The target was the peptidase C39 domain of LcnC, the lactococcin-A transport/processing ATP-binding protein of Lactococcus lactis subsp. lactis.

Target sequence: QVDEMDCGCAALSMILKSYGTEKSLASLRLLAGTTIEGTSALGIKKAAEILEFSVQALRTDASLFEMKNAPYPFIAHVIKDQKYPHYYVITGANKNSVFIADPDPTIKMTKLSKEAFLSEWTGISLFL

Starting minibinder sequence: RLRRIARRMLRRFRRNARRFARRMLAALESNGGKNPVEFEILFDDDDEDDTEVVSQEEFMEVLRLMLEELDAEEEEDN

Predicted complex (target, then binder):
């Protein structure tokens, strides 16, 4: 019941599925070295690399979300409540909002205001 | 300098390098210069200070160099 432990691996699973690769969360947690404290960006990268995918981490400012044809989907690293690292799959953005895919297998798009998202975003995103 | 950055990124890429480079380059070209994005490329080797800061135009050139290297490899395989 520790969503922070699963969110990074769940995000990776969603993007890998879009490339035609399916791995269980348990397998991804093992490859990523997921602990009770969660999954690091390094762990996500290591898991992807073992599966022969590369992940490039980039830090930017908010102008990334103003790009006309940004390279969606990608993973955004955030700190929720200024305490808890978390990962969102970003599927799009418009002037006022960022669209986030739920890690649930029955993918549901969630909308978050840009102001709320940017208050939590570390500036780091992972691109596959 | 930019060629070294491109080659370093390619050392880490596996099957998705061309897709990444094409998608990112197309995005940056569409964005133009009106609201440029500066990128800090994070290399996850054991060095804590191992990043490269590039402007949007510099990153576009890095991506083009990556594609050139990938194209050269294909020609050699023929």
């Amino acid at each position: 019941q520790v969503d922070e432990m699963d969110c990074g691996c769940a995000a990776l699973s969603m993007i890998l599925k879009s490339y035609g690769t399916e791995k269980s969360l348990a397998s991804l947690r093992l490859l990523a070295g997921t602990t009770i404290e969660g999954t690091s960006a390094l762990g996500i990268k290591k898991a992807a690399e073992i599966l022969e995918f590369s992940v490039q981490a980039l830090r930017t400012d908010a102008s990334l979300f103003e790009m006309k044809n940004a390279p969606y989907p990608f993973i955004a690293h955030v700190i929720k409540d200024q305490k808890y690292p978390h990962y969102y799959v970003i599927t799009g953005a418009n002037k006022n909002s960022v669209f986030i895919a739920d890690p649930d297998p029955t993918i549901k798009m969630t909308k978050l205001s840009k102001e709320a998202f940017l208050s939590e975003w570390t500036g780091i995103s992972l691109f596959l | 300098r930019l060629r070294r950055i491109a080659r370093r990124m390619l050392r880490r890429f596996r099957r998705n390098a061309r897709r990444f480079a094409r998608r990112m380059l197309a995005a940056l070209e569409s964005n133009g210069g009106k609201n440029p994005v500066e990128f800090e490329i994070l290399f996850d080797d054991d060095d804590e200070d191992d990043t490269e800061v590039v402007s949007q135009e510099e990153f576009m050139e890095v991506l083009r160099l990556m594609l050139e290297e990938l194209d050269a490899e294909e020609e050699e395989d023929n």

All structures, and all verdicts on whether a mutation strengthened, weakened or preserved binding, were computed rather than measured.

The R12N/I41V/E75A variant's affinity was estimated to be close to that of the parent sequence, here the starting design. Binder Arg12 had formed a salt bridge with target Glu49 while lying near the like charge of target Lys45. Asn12 shed both, perhaps an even trade, and kept the backbone hydrogen bond to target Ser54. In the binder's first strand, Val41 met target Leu58 as isoleucine had, while position 75 had no lasting contact. The parent sequence was kept.

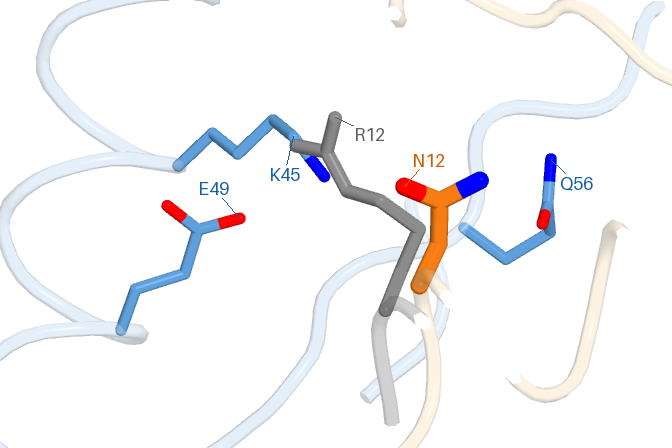
R12N near target Lys45, Glu49 and Gln56, with the old side chain in gray, the new one in orange and target residues in blue. Only one of the repeated predictions is pictured each time, with dashes for its possible hydrogen bonds; the text counts only contacts that most of the models share.

With R12N/N35P/V37I, the predicted hold on the target was neither tighter nor looser. The binder's loop residue Val37 had nestled against target Thr60, Ser63, Leu64 and Met67, whereas Ile37 only grazed target Asp61. Binder Pro35 picked up target Met67, possibly compensating, and Asn12 again gave up the salt bridge. These mutations were dropped.

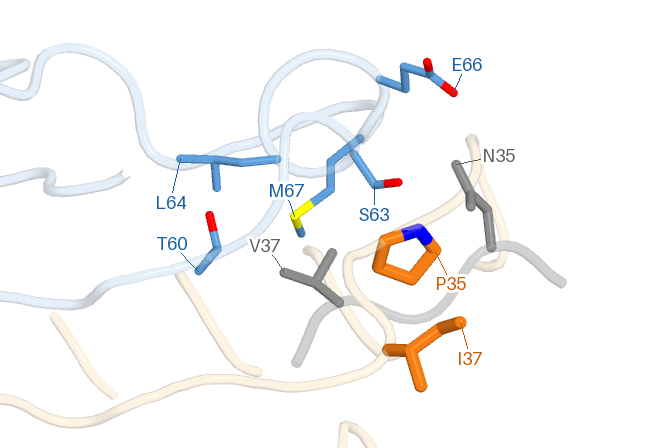
V37I and N35P beside target Thr60, Ser63, Leu64, Glu66 and Met67.

F13P/V37M/E38R against the parent sequence gave a slight predicted advantage to the variant. Binder Phe13 had rested on target Ser54, while Pro13 lay against target Glu49 and Glu52, and binder Arg15 gained a main-chain hydrogen bond with target Ser54. Proline restricts the backbone and may have reshaped this loop. Binder Met37 covered the same patch as valine, and position 38 stayed peripheral. No mutation could be credited alone, and the variant became the parent sequence.

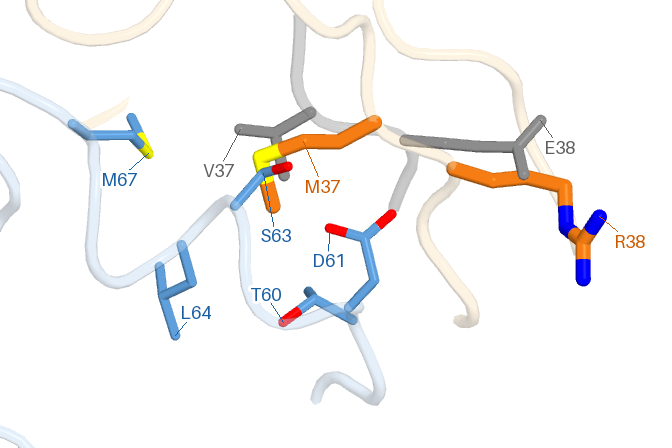
V37M and E38R with target Thr60, Asp61, Ser63, Leu64 and Met67.

When N31R/D46P/E68R was introduced, the modelled complex was slightly tighter. In the binder's second helix, Asn31 had leaned on target Met67, but Arg31 only skimmed that residue and nearby Ser63 and Glu66. Binder positions 46 and 68 had no persistent target contact before or after, so the contacts did not explain the gain. All three mutations were carried forward.

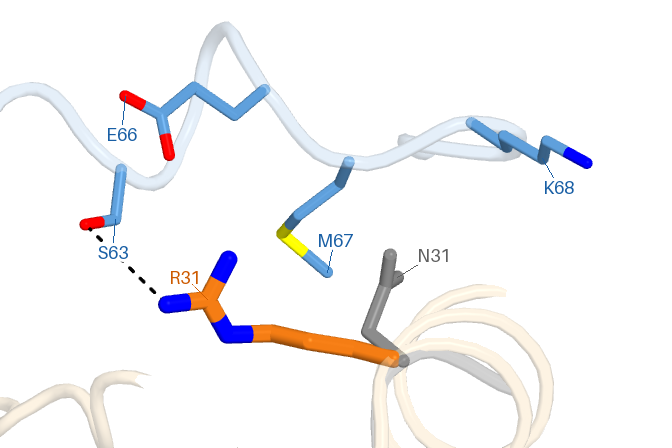
N31R near target Ser63, Glu66, Met67 and Lys68.

Predicted binding with R12N alone held steady. In this parent sequence, binder Arg12 only brushed target Glu49, and Asn12 had no lasting contact, so there was apparently little to lose. The mutation was not adopted.

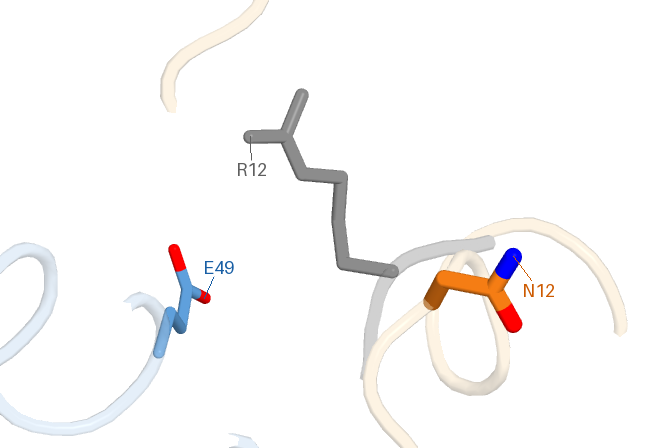
R12N with target Glu49.

A17D was predicted to make a slightly better binder. In the binder's second helix, Ala17 had scarcely reached target Ser54, whereas Asp17 hydrogen-bonded to it. A carboxylate can accept a hydrogen bond where a methyl group cannot, which plausibly accounted for the gain. The preceding loop also shifted, with binder Arg14 replacing Pro13 against target Glu49 and Glu52. A17D joined the parent sequence.

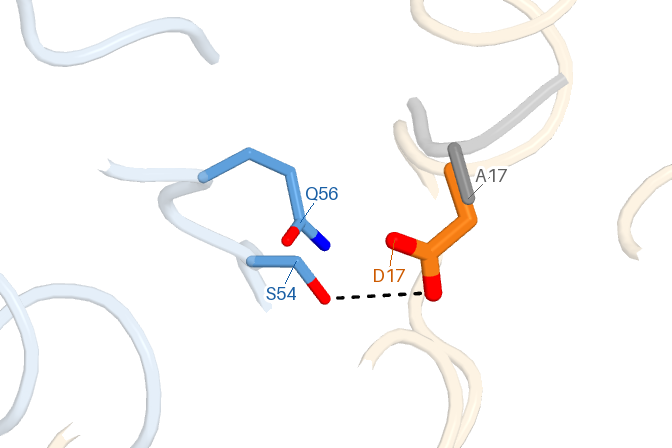
A17D beside target Ser54 and Gln56.

The R14K/D44L variant's affinity was estimated to be slightly higher than that of the parent sequence. Binder Lys14 gave up arginine's contacts with target Glu49 but formed a salt bridge with target Glu52. In the loop after the binder's first strand, Asp44 had made only glancing contact, while Leu44 settled against target Ala41, Leu42, Lys45 and Ala57. That largely nonpolar patch should suit leucine. Binder Phe43 also gained a backbone hydrogen bond to target Lys45. Either mutation could have helped, and both were kept.

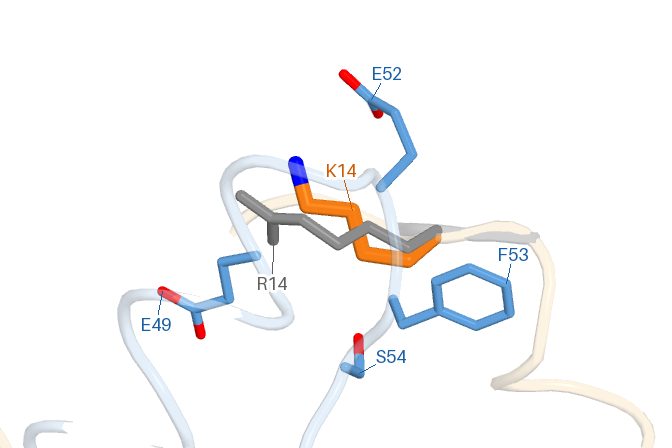
R14K with target Glu49, Glu52, Phe53 and Ser54.

A27T left the binder's computed grip about the same. Ala27, in the second helix, had touched target Asn69. Thr27 extended this to target Met67 and Ala70 and hydrogen-bonded to the backbone of target Asn69 and Ala70. The added contacts brought no clear benefit, perhaps because removing water from a hydroxyl costs about as much as its new bonds return. The parent sequence retained alanine.

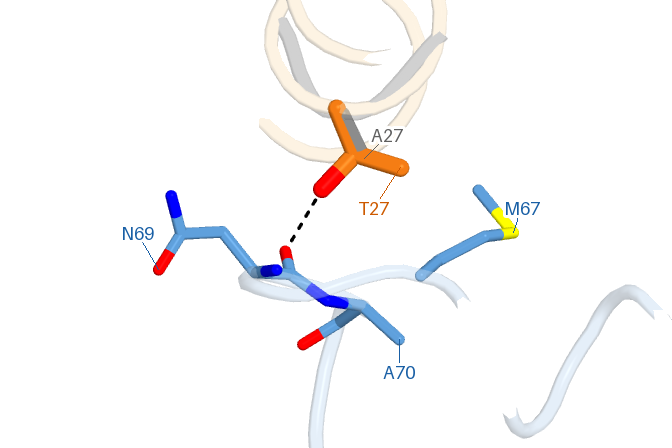
A27T beside target Met67, Asn69 and Ala70.

S30E/R31L/R68A tied with the parent sequence in predicted binding. Binder Ser30 had hardly met target Asn69, while the longer Glu30 hydrogen-bonded to it and lay along target Lys68. Next door, binder Leu31 traded arginine's hydrogen bond to target Ser63 for packing against target Glu66 and Met67. Binder position 68 remained out of contact. Gains and losses may have cancelled, and the variant was set aside.

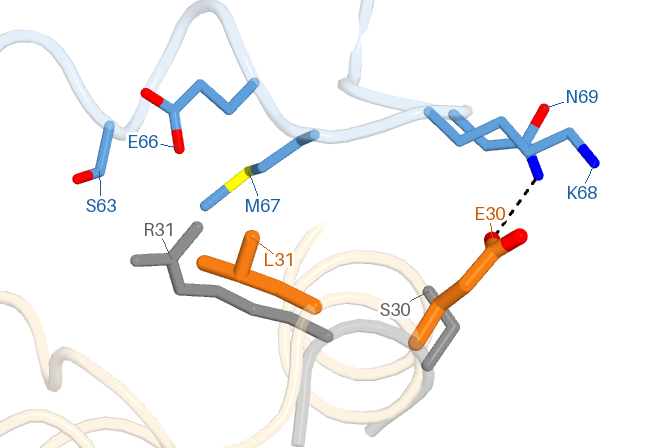
R31L and S30E with target Ser63, Glu66, Met67, Lys68 and Asn69.

When D17S/S30N/M37T was introduced, the modelled complex was about as tight as before. Binder Ser17 preserved the hydrogen bond to target Ser54, and binder Asn30 reached target Lys68. Binder Thr37 withdrew from the patch that methionine had covered, and binder Lys14 lost its salt bridge. The contacts left it unclear why these losses were tolerated. The parent sequence stayed unchanged.

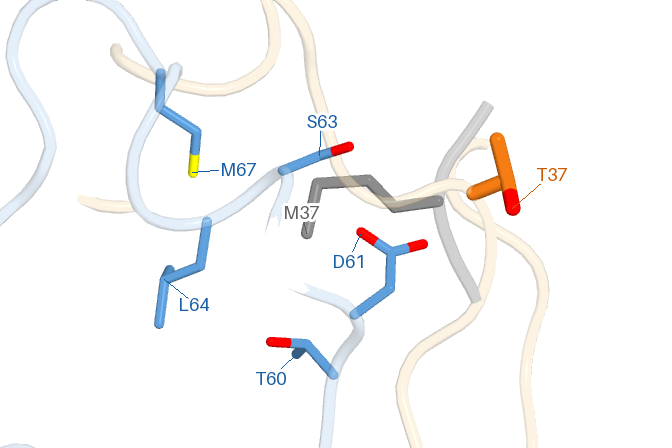
M37T near target Thr60, Asp61, Ser63, Leu64 and Met67.

Predicted binding with R15P/L42I improved slightly. Binder Ile42 kept leucine's main-chain hydrogen bond with target Ala57 and its packing against target Ala57 and Ile124, and added target Arg59. Binder Pro15 lost arginine's main-chain bond to target Glu52 and its packing there and against target Phe53. Isoleucine favors strands and proline often suits the start of a helix, so either may have steadied the local structure. Both were carried forward.

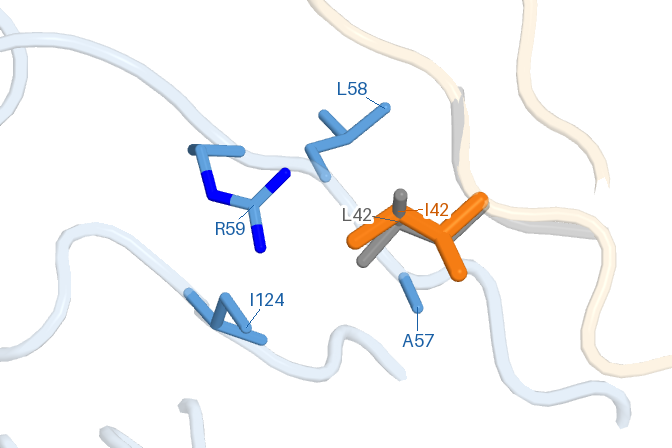
L42I with target Ala57, Leu58, Arg59 and Ile124.

D17T/M37I/F59M was predicted to be a roughly neutral change. Binder Thr17 hydrogen-bonded to target Ser54 as aspartate and serine had, suggesting that this bond needed no charge. Binder Ile37 kept target Thr60 and Ser63 but lost Leu64 and Met67. In the binder's third helix, Met59 took over phenylalanine's contact with target Leu58. None of the three was retained.

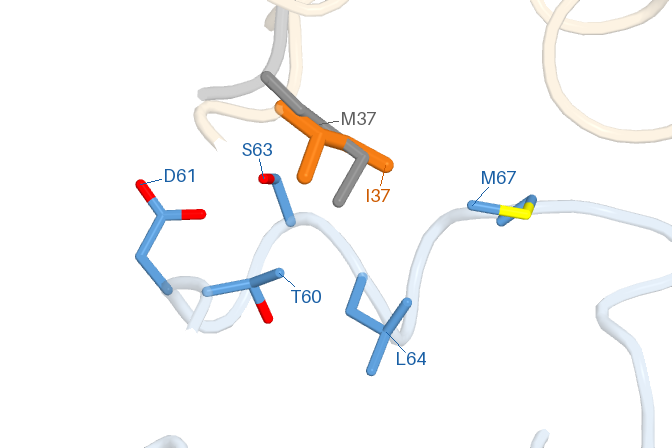
M37I beside target Thr60, Asp61, Ser63, Leu64 and Met67.

The S30E/E69Q/E75A variant's affinity was estimated to be higher than that of the parent sequence. Where serine had made little contact, binder Glu30 hydrogen-bonded to target Asn69 and lay against target Lys68, this time forming a salt bridge. Binder positions 69 and 75 had no stable contacts, making Glu30 the likeliest contributor, although it was not tested alone. Its earlier tie within S30E/R31L/R68A might have reflected the absence of that salt bridge or the different accompanying mutations. The variant became the parent sequence.

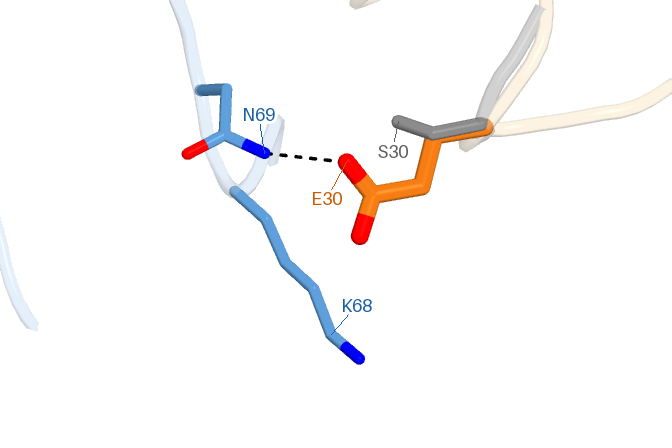
S30E with target Lys68 and Asn69.

With N16F/R23L, the predicted hold on the target was looser. Binder Asn16 had hydrogen-bonded to the backbone of target Ser54 and fitted against target Phe53, Ser54 and Leu128. The bulkier Phe16 lost that bond and lay against target Tyr19 and Phe53. Binder Leu23 still met target Pro71 but lacked arginine's hydrogen bond to the backbone of target Tyr72. Losing either polar anchor could have caused the decline, and the variant was discarded.

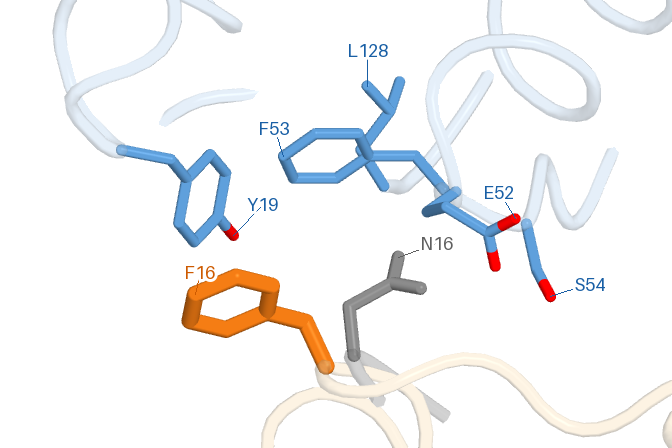
N16F among target Tyr19, Glu52, Phe53, Ser54 and Leu128.

Comparing R23I/A27W with the parent sequence gave the predicted advantage to the parent. Like leucine, binder Ile23 kept target Pro71 but lost the bond to target Tyr72. Binder Trp27 spread over target Leu64, Asn69, Ala70 and Pro71, far beyond alanine's light touch. However, binder Leu28 lost its packing against target Met67, as did binder Glu30 against target Lys68. The missing hydrogen bond, crowding by tryptophan or both may have been responsible. Neither mutation was kept.

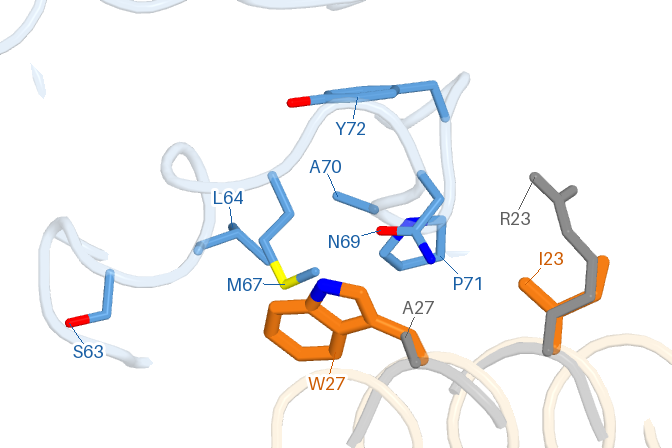
A27W and R23I with target Leu64, Met67, Asn69, Ala70, Pro71 and Tyr72.

When M9T/R38S was introduced, the modelled complex was weaker. Met9, in the binder's first helix, had rested against target Gln56 and made a backbone hydrogen bond to it, while the shorter Thr9 hardly reached it. Binder position 38 only skirted target Arg59 and Thr60 with either side chain, though neighboring Met37 lost contact with target Met67. The loss at binder position 9 seemed the more direct explanation, but the mutations were not separated. The parent sequence was retained.

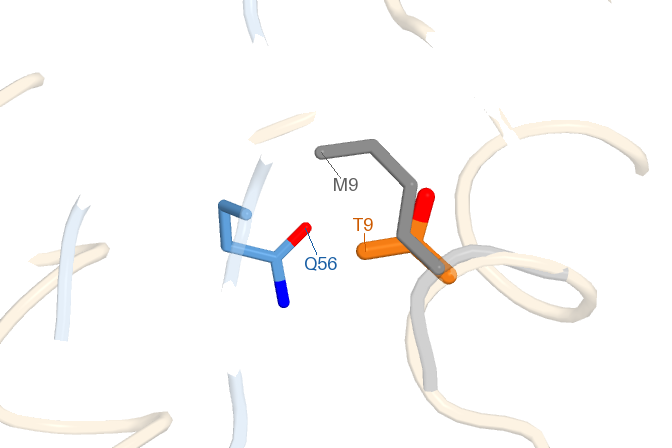
M9T beside target Gln56.

The best design was the one produced by S30E/E69Q/E75A, carrying F13P/R14K/R15P/A17D/S30E/N31R/V37M/E38R/L42I/D44L/D46P/E68R/E69Q/E75A in all. Although most steps were slight, it was predicted to bind far better than the starting design, and its interface was modelled with confidence.

Final sequence: RLRRIARRMLRRPKPNDRRFARRMLAALEERGGKNPMRFEIIFLDPDEDDTEVVSQEEFMEVLRLMLRQLDAEEAEDN

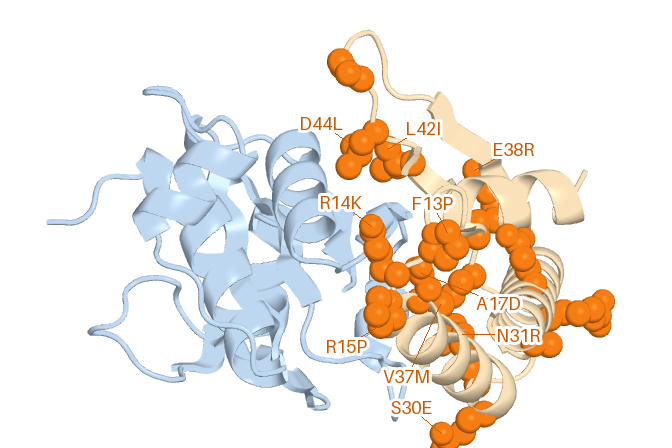
The final complex, with the target in pale blue, the binder in pale orange and side chains that differ from the start as orange spheres.

The predictions favored a binder that paired a strand with the target's backbone and surrounded it with nonpolar side chains. Binder Glu40 and Ile42 made main-chain hydrogen bonds with target Arg59 and Ala57, respectively, with Glu40 adding a salt bridge. Binder Ile41 and Phe59 covered target Leu58, and binder Leu44 occupied the patch around target Ala41 and Leu42. Binder Met37 spanned target Thr60, Ser63, Leu64 and Met67, although variants with smaller residues there were tolerated.

Along the binder's second helix and the loop before it, the models favored hydrophobic Phe20 and Met24 over target Phe127, flanked by specific polar contacts. These were a lysine at binder position 14 for target Glu52, a small hydrogen-bonding residue at 17 for target Ser54, and a glutamate at 30 for target Lys68 and Asn69, with binder Asn16 and Arg23 bonding to the target's backbone. The predictions disfavored variants that replaced Asn16 or Arg23 with hydrophobic residues, put tryptophan at binder position 27 or shortened binder Met9, though each of these was tested only alongside another mutation.